# Substitutions in a nanobody against a cupin protein

The surface this nanobody covers is a patch of β-strands and adjoining loops on a cupin domain-containing protein from Myxococcia. It mixes leucines and valines with serines, a histidine and several acidic side chains.

Target: MADGGSDKPGESRGALGPIATKVLYEDERVRIWDQLIEPGETTGPHHHALPYALVTVEGAPLDVIPVEGFPMMHGSETLSVDLPDRTASVLEAGSYEDARNTGDRPYRAILVEFKQAAQADA

Starting nanobody: QVQLVQSGGGLVQAGGSLRLSCAASVRISVNMPMGWYRQAPGKQRELVADIETEFMKVYADSGKGRFTISRDNAKNTVYLQMNRLKPEDTAVYYCHARDAPNSDKGAWGQGTQVTVSS

Predicted starting complex, target first:
Amino acid sequence: MADGGSDKPGESRGALGPIATKVLYEDERVRIWDQLIEPGETTGPHHHALPYALVTVEGAPLDVIPVEGFPMMHGSETLSVDLPDRTASVLEAGSYEDARNTGDRPYRAILVEFKQAAQADA
Amino acid sequence: QVQLVQSGGGLVQAGGSLRLSCAASVRISVNMPMGWYRQAPGKQRELVADIETEFMKVYADSGKGRFTISRDNAKNTVYLQMNRLKPEDTAVYYCHARDAPNSDKGAWGQGTQVTVSS
Repeated sequence: MADGGSDKPGESRGALGPIATKVLYEDERVRIWDQLIEPGETTGPHHHALPYALVTVEGAPLDVIPVEGFPMMHGSETLSVDLPDRTASVLEAGSYEDARNTGDRPYRAILVEFKQAAQADA
Repeated sequence: QVQLVQSGGGLVQAGGSLRLSCAASVRISVNMPMGWYRQAPGKQRELVADIETEFMKVYADSGKGRFTISRDNAKNTVYLQMNRLKPEDTAVYYCHARDAPNSDKGAWGQGTQVTVSS
């Protein structure tokens, strides 16, 4: 293995973390997450590898932030998103992003990732 | 195929306002994402504002606090209200409708020139 520890100080390896805070339930069809982002905090960089439902329980303004070296769905700049309480959206897989709570109160959501069964029912 | 017809735009002095409209040729779902992009000479087309789902509005930093996107489902029309316009807002503005949230596939409007004089 080549020494991938670049000689350039401060270069990030682009580590990706989980899409949300805590897995609440998982089986072969779905993975359901609790998400909490405190004011001023971020999710951390992550990738939505599966299509998912985003159910906002307690909304907040969020900045959706590009992950360096990876595509975001709307180009390469930070976007502002307002997510009202008790709303739901279904989103396609693919985005690499970070998200920061720019509001005054905690942001809470439920995310439901949709898995495809490896063996579809006949 | 959805066809998008834009109207509005034109020449306005800095500090002024404009409202852009984009009408779809067919009835569109409240969850079909629609939004506005712009392209200034020598620059890449960039997002301005988007209604990603009925309840999820997205704004680029460039117009945050000055621009408001809205949709009138009865008229199959999306609007961009642009207030406190600056010369750097000068661009061709394009309406875009997409097949699904997080998708970049879809249809574009013909473009509307906005020119903000100092």

All structures and effects on binding described here are a prediction model's estimates, not measurements. Residues are numbered sequentially along each chain, not by an antibody scheme.

At the start, the binder's CDR2 loop runs along the target's Leu79 to Leu83, forming backbone hydrogen bonds with Ser80 and Asp82. Framework and CDR2 side chains gather around target His74, while CDR3 reaches target Glu92. Each round alters the best design so far, called the reference, and is compared with it.

## Round 1: P33R

With arginine in place of Pro33 in CDR1, the model finds the nanobody less likely to bind. The proline has no lasting target contact, whereas Arg33 forms a hydrogen bond to the backbone of target Val90. That gain does not explain the decline, and the starting design remains the reference.

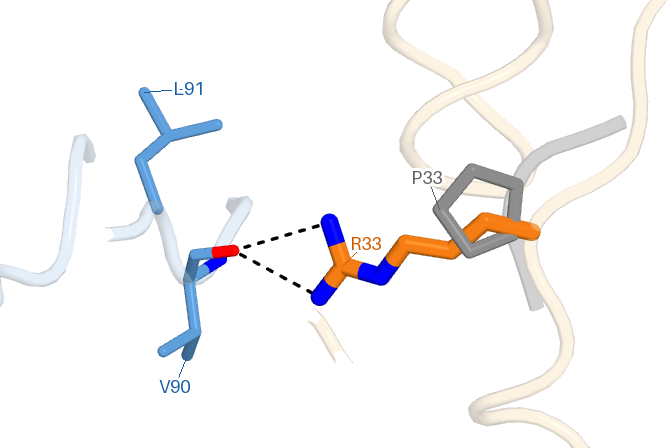
P33R near target Val90 and Leu91, with the old side chain in gray, the new one in orange and target residues in blue. In every panel, a dashed line is a polar contact in that particular model; the text goes by what most predictions agree on, which may be fewer bonds.

## Round 2: T53H

T53H, in CDR2, makes predicted binding far less likely and is dropped. Thr53 rests against target Ser89 and hydrogen-bonds to it, but the histidine variant cannot be placed reliably on the target. An imidazole ring may be too bulky for a spot that suits a small hydroxyl-bearing side chain.

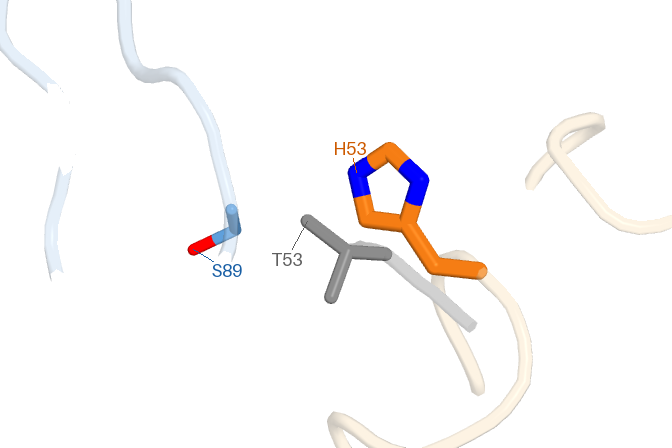
T53H beside target Ser89.

## Round 3: M56L

Exchanging Met56 in CDR2 for leucine leaves the modelled chance of binding about the same. Both side chains lie against target Leu83 and Leu91, so one hydrophobic residue appears to stand in for the other. Met56 stays.

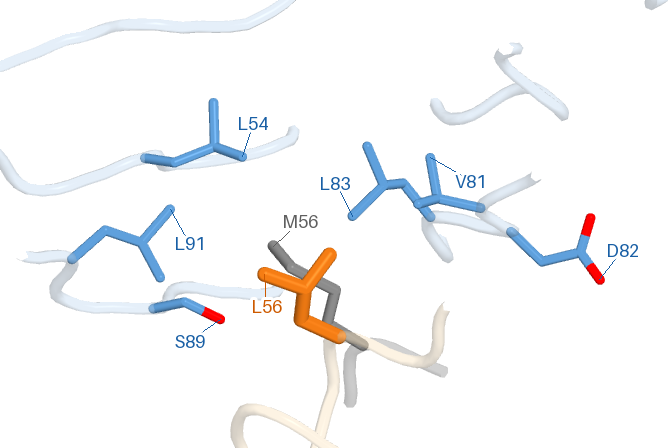
M56L among target Val81, Leu83 and Leu91.

## Round 4: Y59I

The Y59I variant is far less likely to bind, by the model, and is set aside. Tyr59 in CDR2 pairs its backbone with that of target Ser80, while the variant has no dependable binding position. Isoleucine could make the same backbone bond, so the contacts leave the loss unexplained.

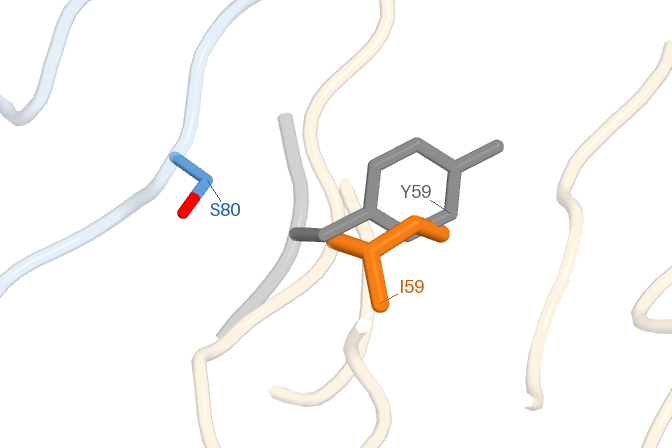
Y59I near target Ser80, with the variant overlaid on the reference pose.

## Round 5: Y59P/R98Y

Proline at 59 in CDR2, together with tyrosine at 98 in CDR3, sharply lowers the predicted likelihood of binding. In the reference, Tyr59 bonds to the backbone of target Ser80 and Arg98 grazes target His74; the variant's placement is uncertain. Proline lacks the amide hydrogen used in strand pairing, but this round cannot separate the two substitutions. Neither is kept.

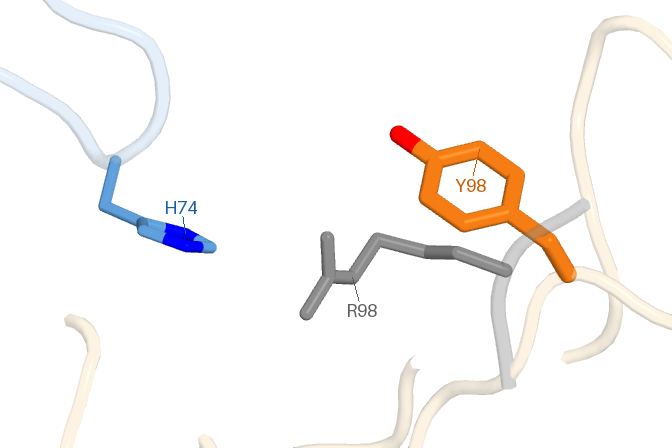
R98Y near target His74, with the variant overlaid on the reference pose.

## Round 6: V58I

V58I makes little difference to the model's verdict. Like valine, isoleucine at this CDR2 position sits against target Leu79 and Val81. The hydrophobic patch seems to accept an extra methyl group without rewarding it, and Val58 is retained.

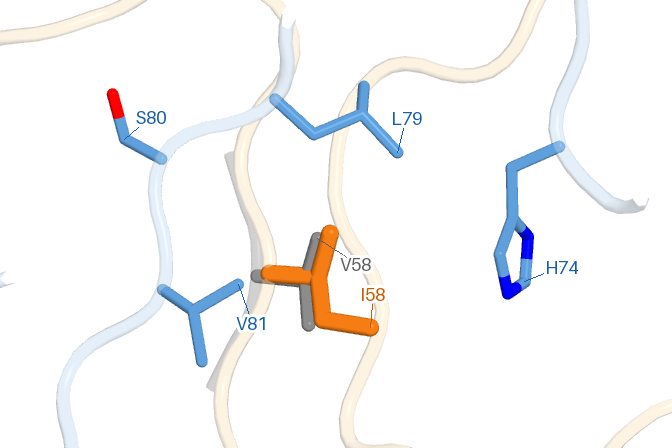
V58I beside target Leu79 and Val81.

## Round 7: R98Y

On its own, R98Y leaves the nanobody far less likely to bind in the model. Arg98 only brushes target His74, yet without it no reliable complex emerges. Its positive charge may matter near this acidic surface, or it may support the shape of CDR3. Arg98 stays, and since its replacement alone is so damaging, round 5 says little about Pro59.

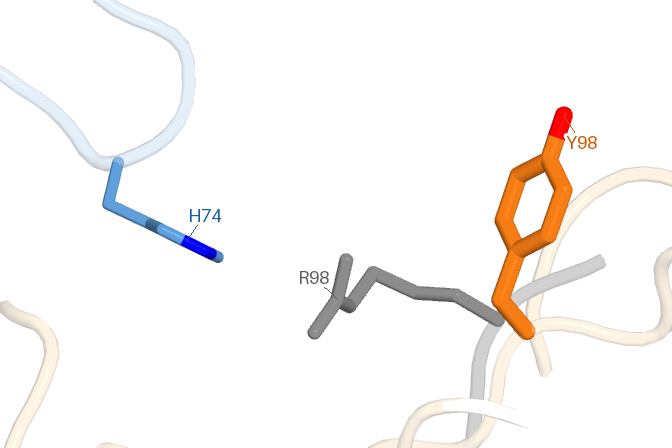
R98Y beside target His74, with the variant overlaid on the reference pose.

## Round 8: N102G

Predicted binding is about as likely with glycine at CDR3 position 102 as with asparagine. Asn102 leans on target Glu92, whereas Gly102 only skims target Met73 and Glu92. The asparagine side chain apparently contributes little, and the reference is unchanged.

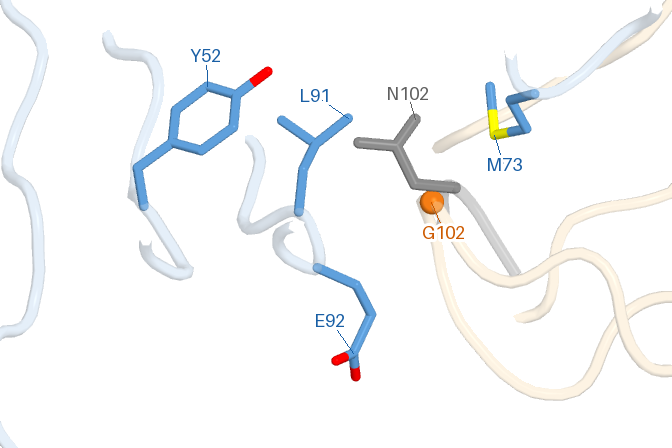
N102G near target Met73 and Glu92.

## Round 9: A100P

A100P, in CDR3, makes the nanobody more likely to bind, according to the model. Ala100 scarcely reaches target Glu92, but Pro100 settles against it, and binder Arg98 gains a salt bridge to the same glutamate. Proline restricts the backbone and may hold the loop in a suitable shape. The gain comes despite binder Glu52 now lying near the like charge of Glu92. This variant becomes the reference.

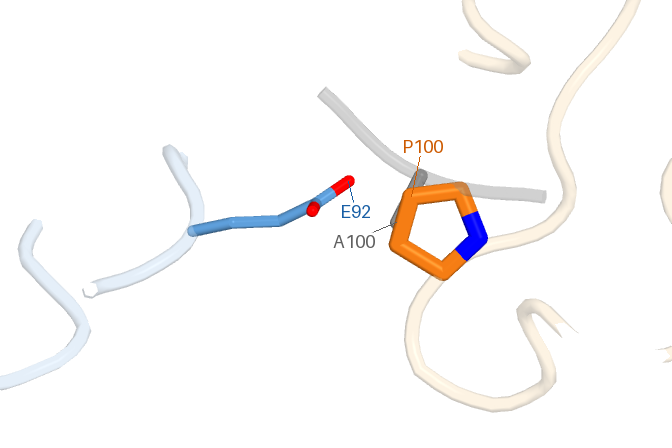
A100P beside target Glu92.

## Round 10: P33R

Tried again, now alongside Pro100, P33R makes binding far less likely by the model's estimate. Pro33 still has no steady partner on the target, and the arginine variant finds no convincing position. No lost side-chain contact accounts for this, though proline may help shape CDR1. The reference stands.

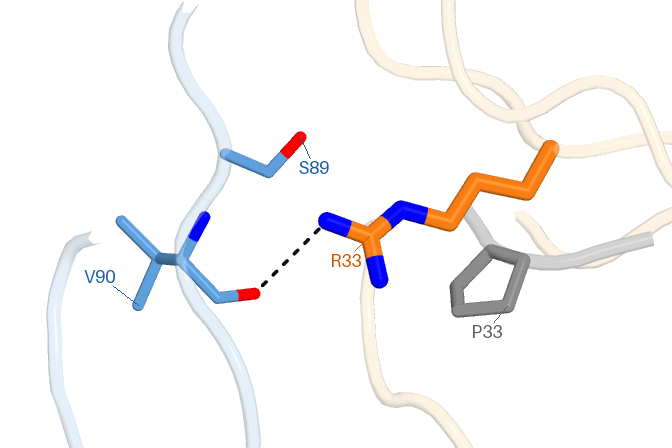
P33R near target Ser89 and Val90.

## Round 11: P100L

Leucine at position 100 reduces the predicted chance of binding. Pro100 rests on target Glu92, while Leu100 keeps no steady target contact. Binder Glu52 is no longer near Glu92, but relief of that possible repulsion evidently does not compensate. Pro100 is kept.

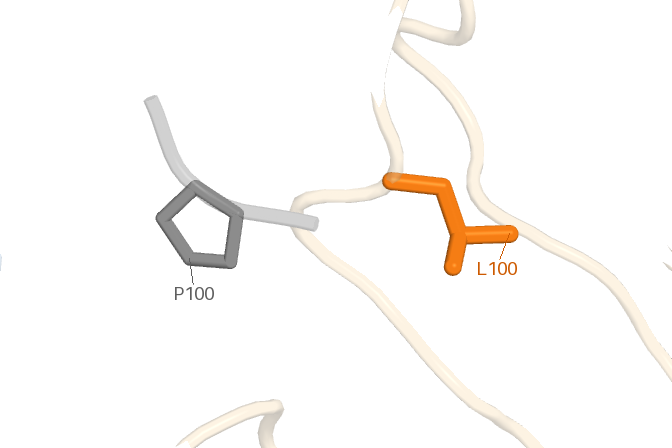
P100L, with the old binder overlaid on the new pose and no target residue close enough to draw.

## Round 12: D50G

The model rates D50G, in CDR2, far less likely to bind. Asp50 lies against target His74, and the glycine variant cannot be docked with any certainty. Removing the side chain may leave a gap beside the histidine or loosen the start of CDR2. The substitution is discarded.

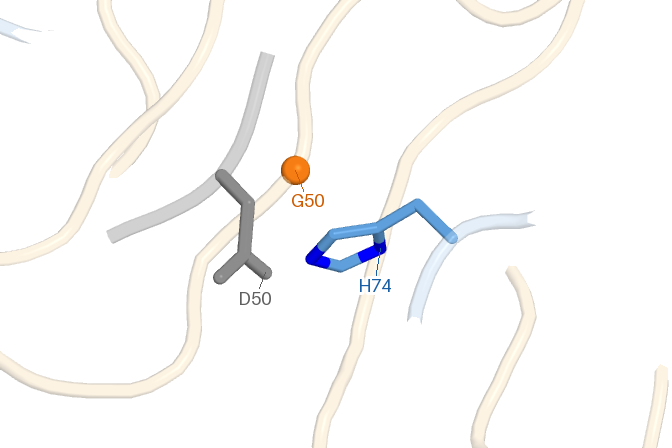
D50G beside target His74.

## Round 13: P100Y

P100Y also makes predicted binding less likely. Tyr100 makes only glancing contact with target Val90 and Glu92. Binder Asp50 loses its contact with target His74, and binder Glu52 is again away from Glu92. As with leucine, a larger side chain seems a poor substitute for proline's compact, rigid ring, so Pro100 stays.

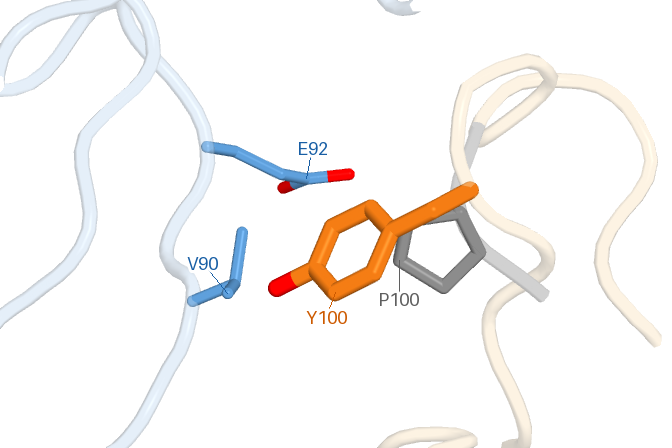
P100Y near target Val90 and Glu92.

## Round 14: M56Q/K57I

With M56Q/K57I in CDR2, the modelled likelihood of binding falls steeply. In the reference, Met56 nestles against target Val81, Leu83 and Leu91, and Lys57 pairs with the backbone of target Asp82. The variant has no trustworthy placement. A polar amide may suit that hydrophobic patch poorly, and losing lysine removes a positive charge near an aspartate. Either could be responsible, and both are dropped.

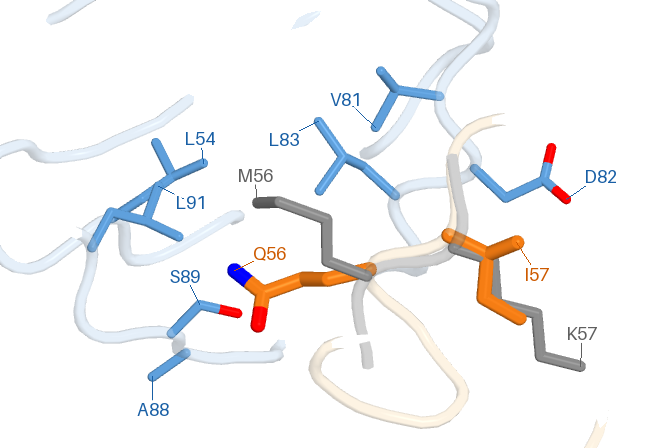
M56Q/K57I near target Val81, Asp82, Leu83 and Leu91, with the variant overlaid on the reference pose.

## Round 15: M56I/P100N

This pair, M56I/P100N, is far less likely to bind, by the model. Ile56 keeps target Leu83 and reaches Thr87, but lacks methionine's contacts with Val81 and Leu91. Asn100 still lies against target Glu92, while binder Pro101 gains contact with Leu91 and binder Asn102 bonds to the Glu92 backbone. However, binder Asp50 and Glu52 both lose hold of target His74. The earlier replacements of Pro100 make Asn100 a plausible cause, though it is not tested alone. The reference is unchanged.

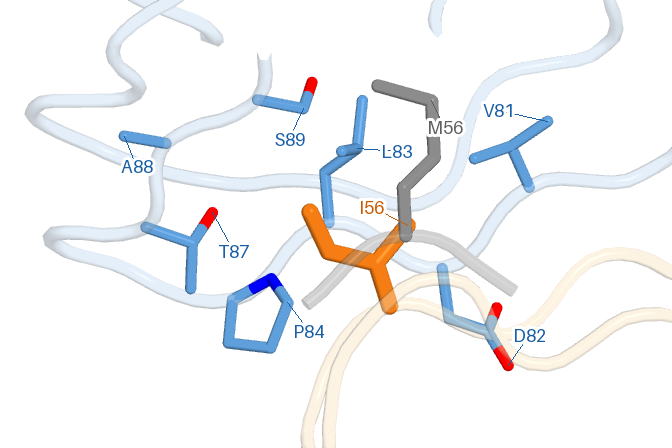
M56I near target Val81, Leu83 and Thr87.

## Round 16: P33R/P101L

P33R in CDR1 combined with P101L in CDR3 makes the nanobody far more likely to bind in the model. Neither proline has a steady target contact. Leu101 now fits against target Pro51, Val90 and Phe114, a nonpolar cluster well suited to leucine, while Arg33 lightly touches target Val90, Leu91 and Glu92.

The whole binder shifts. Its framework Glu46 meets target Gly75 and hydrogen-bonds to the side chain and backbone of Ser76. Binder Asp50 and Glu52 give up target His74, and Glu52 moves away from Glu92. Since P33R alone was unfavorable twice, Leu101 is the likelier source of the gain, but the two may depend on each other. Both enter the new reference.

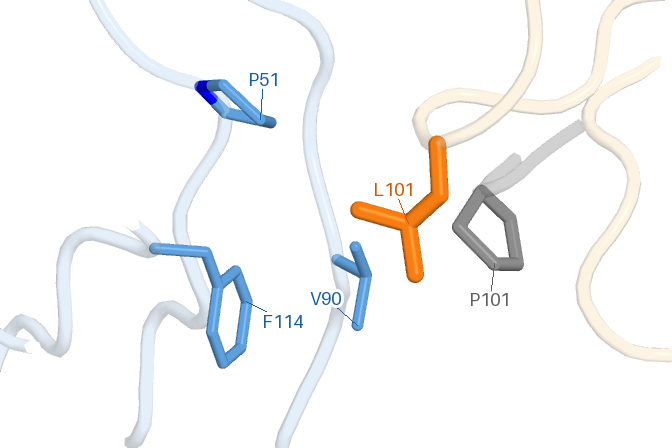
P101L among target Pro51, Val90 and Phe114, with the old binder overlaid on the new pose.

## Round 17: F55W

Enlarging Phe55 in CDR2 to tryptophan makes predicted binding far less likely. Phe55 just brushes target Asp82 and Pro84, whereas Trp55 presses on Leu83, Pro84 and Thr87. The binder moves, and its Arg33 gains a salt bridge to target Glu92. But binder Tyr37 loses its hydrogen bond to target His74, and binder Glu46 loses Gly75 and the Ser76 backbone. The larger ring may buy local contact by pulling the framework out of place. Phe55 remains.

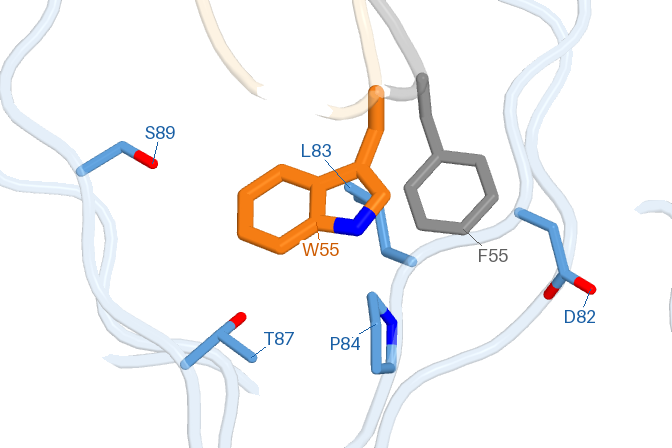
F55W near target Leu83, Pro84 and Thr87, with the old binder overlaid on the new pose.

## Round 18: M56I

M56I, this time alone, raises the modelled likelihood of binding. Both side chains contact target Leu83, and the gains lie elsewhere: binder Arg33 forms a salt bridge with target Glu92, binder Glu52 meets target Leu91, and binder Thr53 meets target Ser89. The shorter, β-branched isoleucine may let CDR2 sit closer in this pose, a benefit not evident in the different setting of round 15. Ile56 joins the reference.

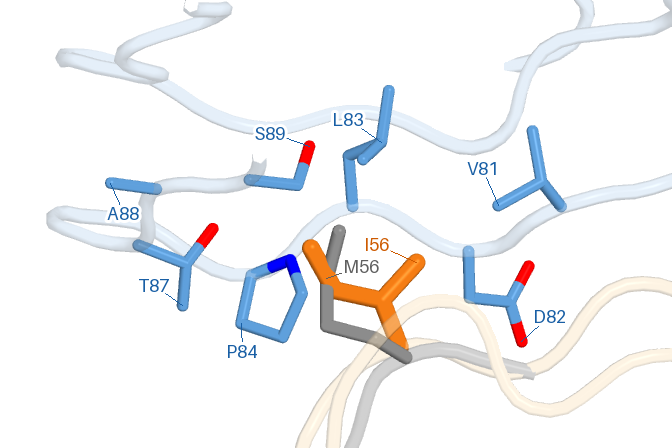
M56I beside target Leu83 and Ser89.

## Round 19: I56L/L101I

Swapping the isomers with I56L/L101I yields a design the model considers less likely to bind. Leu56 only grazes target Val81, Asp82, Leu83 and Ser89, where Ile56 sits firmly on Leu83. Ile101 contacts target Val90 and Phe114, where the reference's Leu101 contacts Pro51 and Val90. The contacts gained in round 18 disappear. Branching appears to matter, though the effect cannot be assigned to either position, and neither substitution is kept.

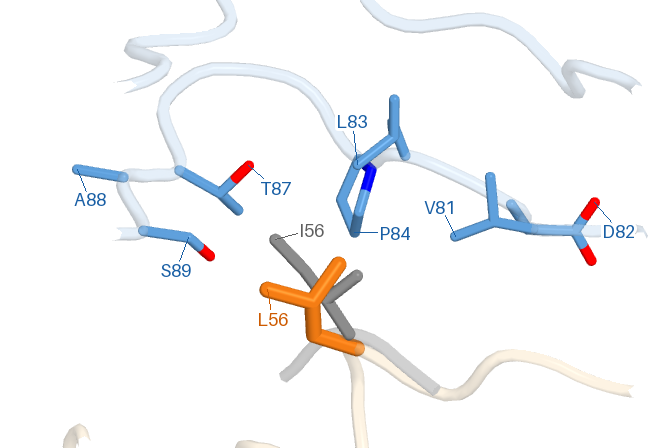
I56L near target Val81, Leu83 and Ser89.

## The resulting design: P33R/M56I/A100P/P101L

The best design is that of round 18. The model places it confidently on the target and finds it far more likely to bind than the starting nanobody.

Final nanobody: QVQLVQSGGGLVQAGGSLRLSCAASVRISVNMRMGWYRQAPGKQRELVADIETEFIKVYADSGKGRFTISRDNAKNTVYLQMNRLKPEDTAVYYCHARDPLNSDKGAWGQGTQVTVSS

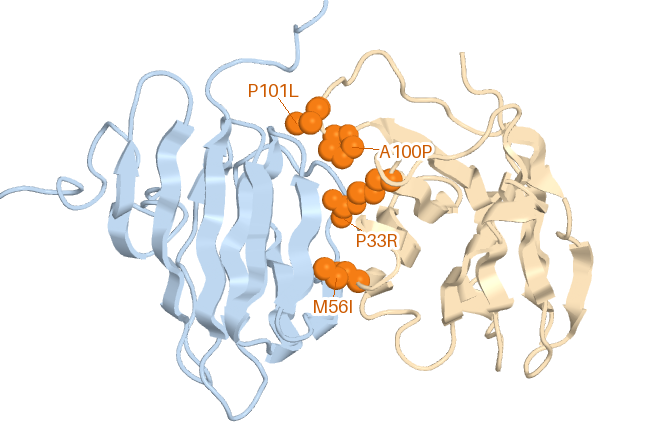
The final complex, with the target in pale blue, the binder in pale orange and the side chains that differ from the start as orange spheres.

## What this target wants from a binder

The predictions favor aliphatic side chains on the target's hydrophobic patches: binder Leu101 against Pro51 and Val90, Ile56 against Leu83, and valine or isoleucine at 58 against Leu79 and Val81. Around target Glu92 they favor a rigid Pro100 and positive charge from binder Arg98 and Arg33, although Arg33 is supported only in the company of Leu101.

The rest of the modelled interface is largely polar. Binder Glu52 and a small Thr53 meet target Ser89, and binder Tyr59 pairs with the backbone of target Ser80. In the framework, Tyr37 and Leu47 hold target His74, while Glu46, Asp61, Ser62 and Lys64 hydrogen-bond along the target from Ser76 to Ser80.

The predictions argue against bulkier rings at binder positions 53 and 55, and against replacing Pro100. They also disfavor glycine at 50, isoleucine at 59, tyrosine at 98 and the M56Q/K57I pair, all tested before the shift in round 16. They favor keeping the whole interface seated over adding any one contact, since a new hydrogen bond or salt bridge can accompany a design that is less likely to bind.